# Substitutions in a minibinder against a family 1 glycosyltransferase

The target was a glycosyltransferase family 1 protein from Verrucomicrobiota bacterium.

Target sequence: MPTVVLSAFNVANFPEGGGHFWVYLQYVLGLRQLGCDVYWLEGFRTTGRVEEEEAALATFRERTEAYGLGGKLAVYLTHGHLAHGNGTPRRATW

Starting binder: SRKIILFIVFGEVSEEIDDTLEVFKEIIKIALENGVDEVGIIAPKSLKKDLKKLDDYGVKKYFVDN

All structures and binding effects described here were computed, not measured.

## Glycine 11 to isoleucine, glutamate 12 to glycine and aspartate 19 to valine

Changing binder glycine 11 to isoleucine, glutamate 12 to glycine and aspartate 19 to valine was predicted to tighten binding, and this mutant became the running best. Gly11 had lacked a steady partner, whereas Ile11 lay against target His20, Val23 and Tyr24. Position 12 had no consistent contact either way. Asp19 had rested on target His84, while Val19 only grazed target Gly85 to Gly87. Binder Phe24 also met target Phe9. The hydrophobic packing of Ile11 seemed the likeliest benefit, but the substitutions were not tested separately.

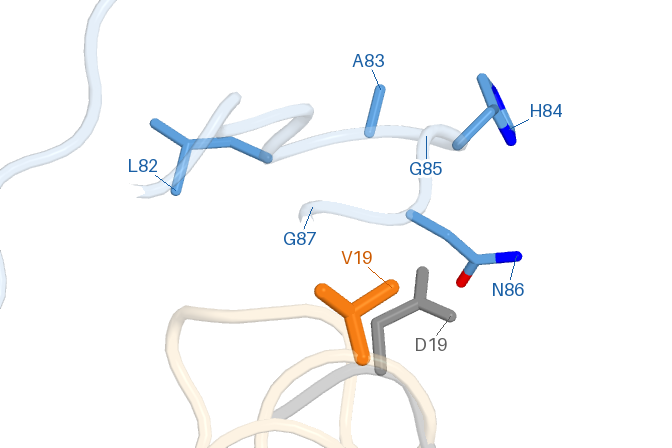
Aspartate 19 to valine beside target Leu82 to Gly87, with the old side chain gray, the new one orange and target residues blue. Each close-up shows one of several predicted models, with close polar atoms joined by dashes; only those that persist from model to model count as bonds in the text.

## Isoleucine 8 to leucine

The isoleucine 8 to leucine mutant was predicted to bind more weakly and was dropped. Both side chains, on the binder's first strand, touched target Ser7, but binder Val23 lost its contact with target Thr78. Beta-branched isoleucine may have supported the strand better.

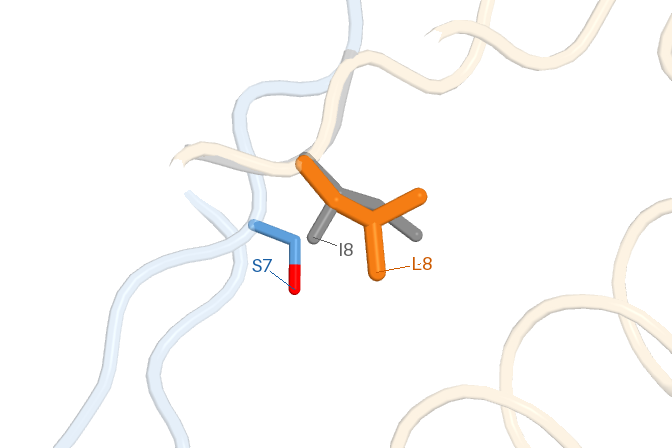
Isoleucine 8 to leucine beside target Ser7.

## Arginine 2 to glutamine

Arginine 2 to glutamine left predicted binding about the same and was not kept. Arg2, in the binder's N-terminal loop, had only brushed target Met1, so little was lost when glutamine found no steady partner.

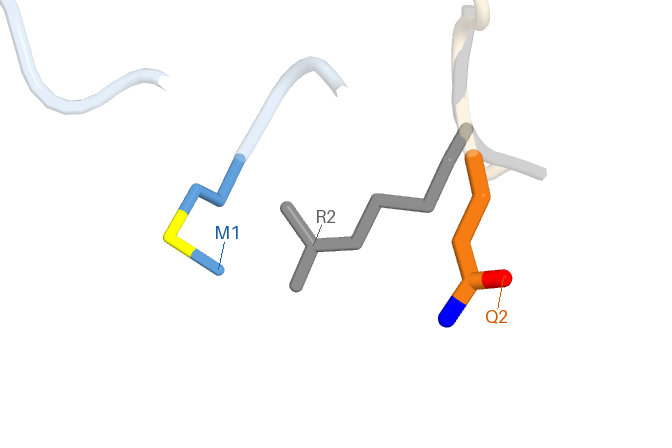
Arginine 2 to glutamine near target Met1.

## Glutamate 15 to glutamine

No appreciable change in binding was expected from glutamate 15 to glutamine, and the running best stood. Neither side chain engaged the target from this loop. Binder Glu16 gained a salt bridge to target Arg45, and binder Ile27 reached target Pro89, without evident benefit.

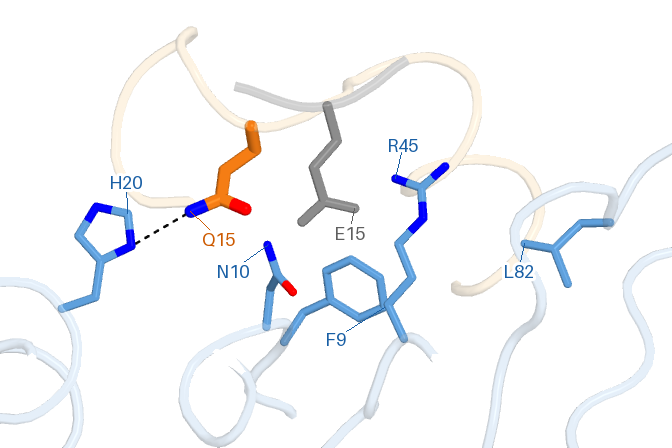
Glutamate 15 to glutamine, with target Phe9, Asn10, His20, Arg45 and Leu82.

## Glutamate 15 to proline

Glutamate 15 to proline was predicted to be roughly neutral and was also left behind. Proline made no lasting contact, although binder Val19 settled against target Leu82. This loop position apparently tolerated both a lost charge and a stiffer backbone.

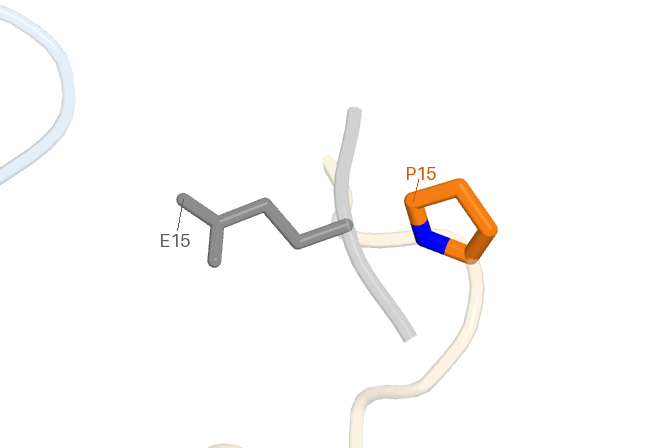
Glutamate 15 to proline, with the old binder laid onto the new pose and no target residue close enough to draw.

## Leucine 6 to arginine

Leucine 6 to arginine was expected to hurt, so leucine stayed. Leu6, on the first strand, had packed against target Val5. With arginine the binder sat differently, and residue 6 instead made a backbone hydrogen bond to target Thr3. A long, charged side chain was probably a poor neighbor for that valine.

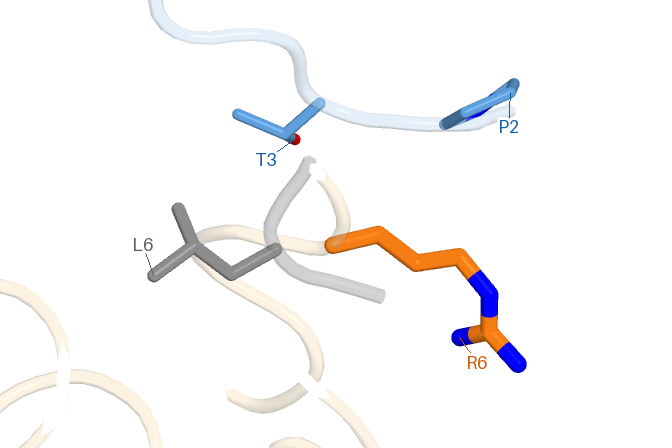
Leucine 6 to arginine near target Pro2 and Thr3, with the old binder laid onto the new pose.

## Lysine 49 to asparagine

Tighter binding was predicted for lysine 49 to asparagine, which joined the running best. Neither residue made steady contact from the binder's second helix, yet binder Ile5 now packed against target Val4, and binder Ile8 against target Phe9. Any effect was presumably indirect, and the contacts did not reveal how it arose.

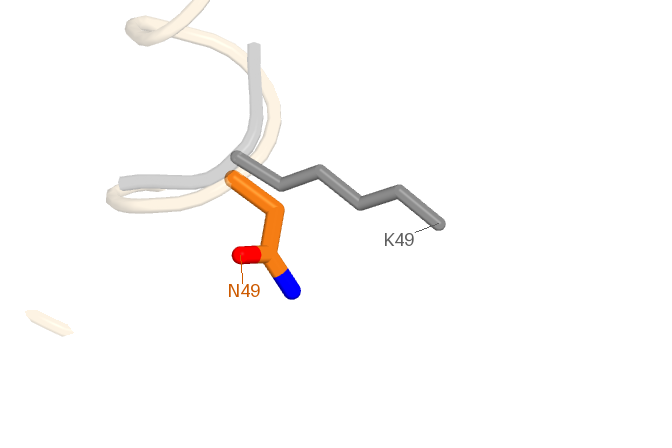
Lysine 49 to asparagine, with no target residue near enough to show.

## Phenylalanine 24 to lysine

The phenylalanine 24 to lysine mutant was predicted to bind far more weakly and was discarded. Phe24 had reached from the binder's first helix to target Phe9; with lysine, the binder could not be placed reliably. Putting a charge into an aromatic contact may have disrupted the interface, the binder's own packing, or both.

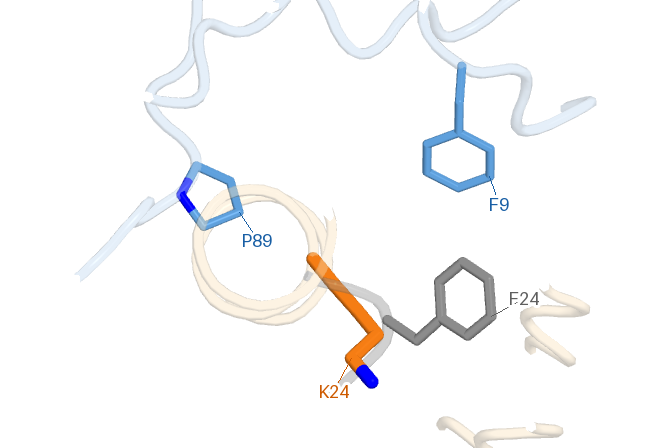
Phenylalanine 24 to lysine near target Phe9 and Pro89, with the mutant laid onto the earlier design's pose.

## Phenylalanine 7 to alanine

Trimming phenylalanine 7 to alanine was expected to hurt, and the ring was retained. Alanine preserved the strand's backbone hydrogen bonds to target Val5 and Ser7 but lost the packing against target Tyr27. The contacts of binder Ile5 with target Val4 and binder Ile8 with target Phe9 also disappeared. The ring seemed to add something that strand pairing alone could not supply.

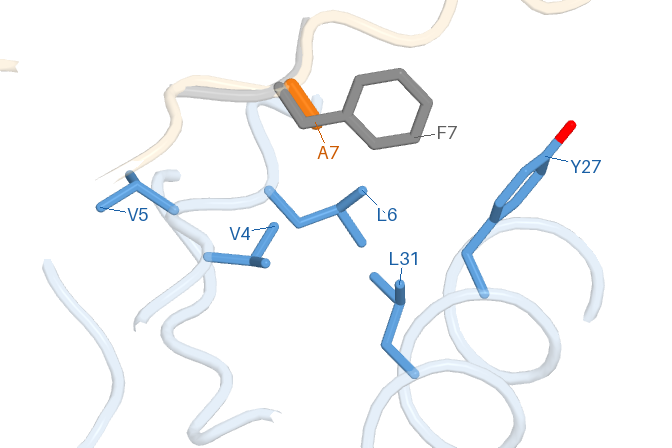
Phenylalanine 7 to alanine among target Val4, Val5, Leu6, Tyr27 and Leu31.

## Arginine 2 to asparagine

Arginine 2 to asparagine was expected to help and was carried forward. Arginine had skimmed target Met1 and Thr3, and asparagine skimmed only Met1, but binder Ser1 gained a backbone hydrogen bond to that methionine. Since glutamine had made no difference earlier, a backbone effect that extended the pairing seemed more plausible than simple removal of charge.

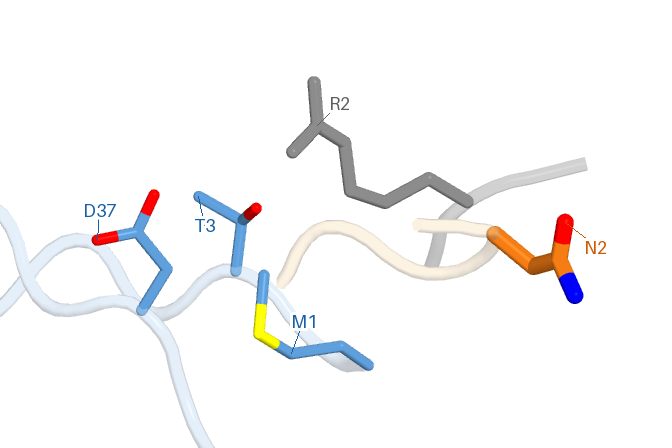
Arginine 2 to asparagine, with target Met1, Thr3 and Asp37.

## Valine 19 to tyrosine

The valine 19 to tyrosine mutant was predicted to bind more tightly and became the running best. From the first helix, valine had made only glancing contact with target Ala83, Gly85 and Gly87. Tyrosine packed against target His79 and His81 and hydrogen-bonded to the His79 backbone, while binder Glu16 gained its own hydrogen bond to that histidine. A long aromatic side chain with a polar tip apparently suited a surface that valine could not reach.

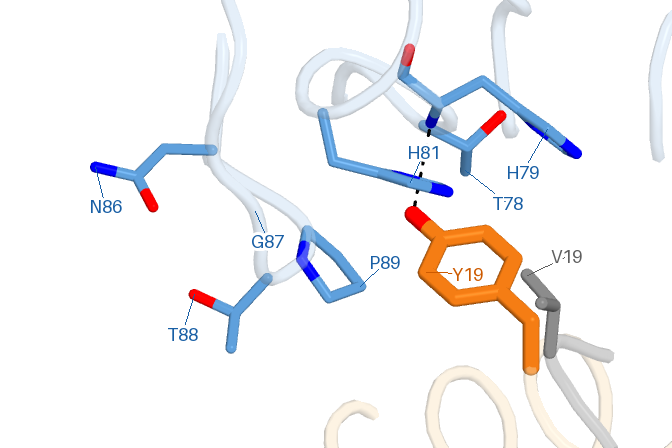
Valine 19 to tyrosine, with target Thr78, His79, His81 and Asn86 to Pro89.

## Phenylalanine 7 to leucine, tyrosine 19 to aspartate and isoleucine 30 to glutamate

Together, phenylalanine 7 to leucine, tyrosine 19 to aspartate and isoleucine 30 to glutamate were expected to hurt, and none was kept. Leu7 maintained the backbone pairing but leaned on target Val4 and Leu6 instead of Tyr27. Asp19 gave up both target histidines and merely grazed target Leu82. In the same helix, Glu30 lost the contact Ile30 had made with target Arg91, despite the complementary charge. Binder Ile8 and Phe10 also left target Phe9, and binder Glu16 left target His79. The cost could not be assigned to any one substitution.

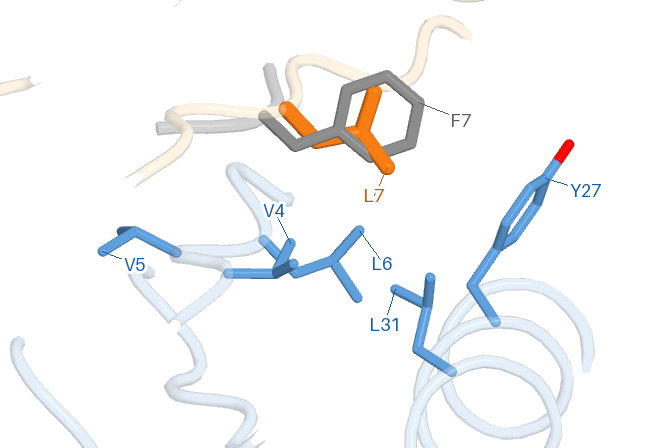
Phenylalanine 7 to leucine among target Val4, Val5, Leu6, Tyr27 and Leu31.

## Isoleucine 11 to valine

Weaker binding was predicted for isoleucine 11 to valine, so isoleucine remained. Valine still touched target His20, Val23 and Tyr24, but binder Phe10 lost target Phe9, and target His79 lost its hydrogen bond from binder Glu16 and its packing with binder Tyr19. Isoleucine's extra carbon may have filled the patch better and steadied the surrounding loop.

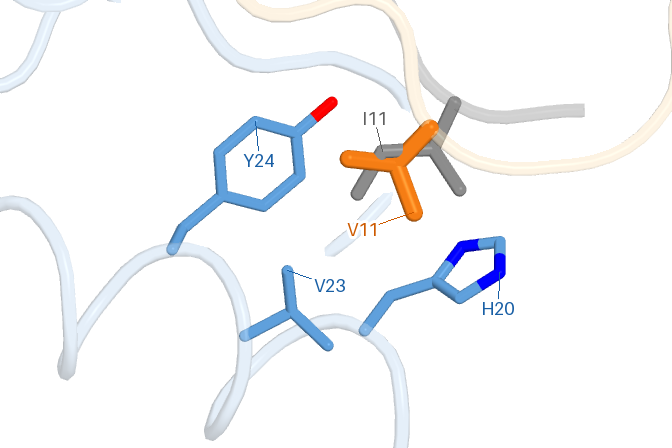
Isoleucine 11 to valine against target His20, Val23 and Tyr24.

## Isoleucine 4 to tyrosine, isoleucine 5 to asparagine and phenylalanine 7 to valine

A mutant combining isoleucine 4 to tyrosine, isoleucine 5 to asparagine and phenylalanine 7 to valine was predicted to bind much more weakly and was set aside. Position 4 lost its light touch on target Thr3, and position 5 kept its backbone bond to target Thr3 but not to Val5. The strand had slipped: binder Val7 paired with target Thr3 and Val5 rather than Val5 and Ser7, binder Val9 paired with target Val5, and binder Lys3 let go of target Thr3. The original side chains probably helped set the register, though their separate roles were unresolved.

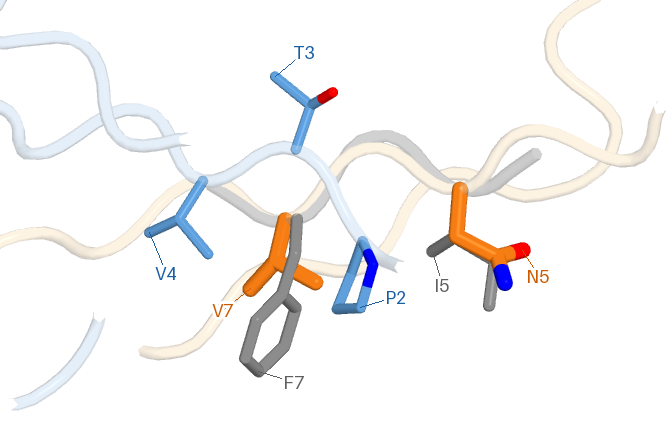
Phenylalanine 7 to valine and isoleucine 5 to asparagine near target Pro2, Thr3 and Val4, with the old binder laid onto the new pose.

## Valine 23 to alanine

Changing binder valine 23 to alanine was expected to hurt greatly, and the running best was unchanged. From the first helix, valine had nestled against target Tyr76, Thr78 and Pro89, whereas alanine scarcely reached target Tyr76, Gly87 and Pro89. Binder Ile8 and Phe10 lost target Phe9, and binder Glu16 lost target His79, suggesting that valine's two methyl groups helped seat a wider area.

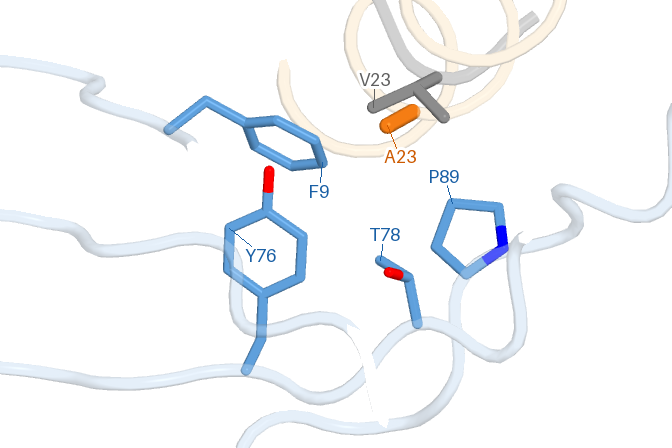
Valine 23 to alanine, with target Phe9, Tyr76, Thr78 and Pro89.

## Phenylalanine 24 to tyrosine

Phenylalanine 24 to tyrosine was predicted to weaken binding and was not adopted. Packing against target Phe9 gave way to faint contacts with target Ser7, Ala8, Phe9 and Tyr76. Binder Phe7, Tyr19 and Ile27 gained contacts with target Leu6, Thr78 and Pro89, respectively, but binder Ile8 and Phe10 again lost target Phe9, and binder Glu16 lost target His79. Taken with the lysine mutant, this suggested a site that disfavored polar groups, even a single hydroxyl.

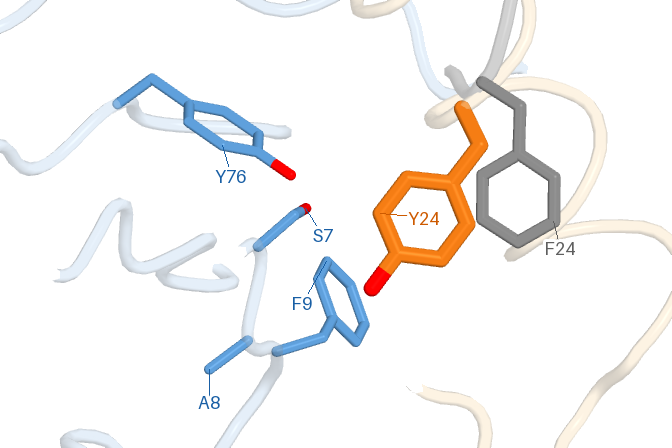
Phenylalanine 24 to tyrosine beside target Ser7, Ala8, Phe9 and Tyr76.

## The final design and what the target favored

The overall best was the design that emerged from valine 19 to tyrosine. It carried Asn2, Ile11, Gly12, Tyr19 and Asn49, and was predicted to bind far more tightly than the start, with a confidently modelled interface.

Final binder: SNKIILFIVFIGVSEEIDYTLEVFKEIIKIALENGVDEVGIIAPKSLKNDLKKLDDYGVKKYFVDN

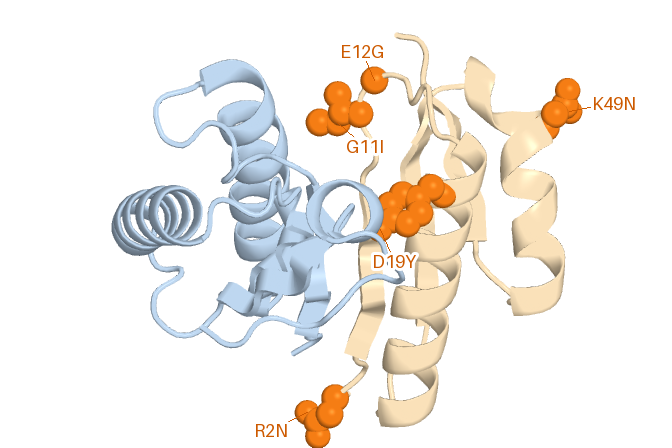
The final complex, with the target pale blue, the binder pale orange and side chains that differ from the start as orange spheres.

The predictions favored an extended binder segment whose residues 1, 3, 5, 7 and 9 paired through the backbone with target Met1, Thr3, Val5 and Ser7. Hydrophobic side chains accompanied that pairing: leucine at 6 against target Val5, phenylalanine at 7 against target Tyr27, isoleucine at 8 against target Ser7 and Phe9, and isoleucine at 11 against target His20, Val23 and Tyr24.

On the binder's first helix, they favored tyrosine at 19 for target His79 and His81, valine's bulk at 23 for target Tyr76, Thr78 and Pro89, and a nonpolar ring at 24 for target Phe9. Asparagine was preferred at binder positions 2 and 49, probably indirectly, while position 15 was permissive. The predictions argued against charge at 6, polarity at 24, leucine at 8, smaller side chains at 7, 11 or 23, and changes that shifted the strand's register.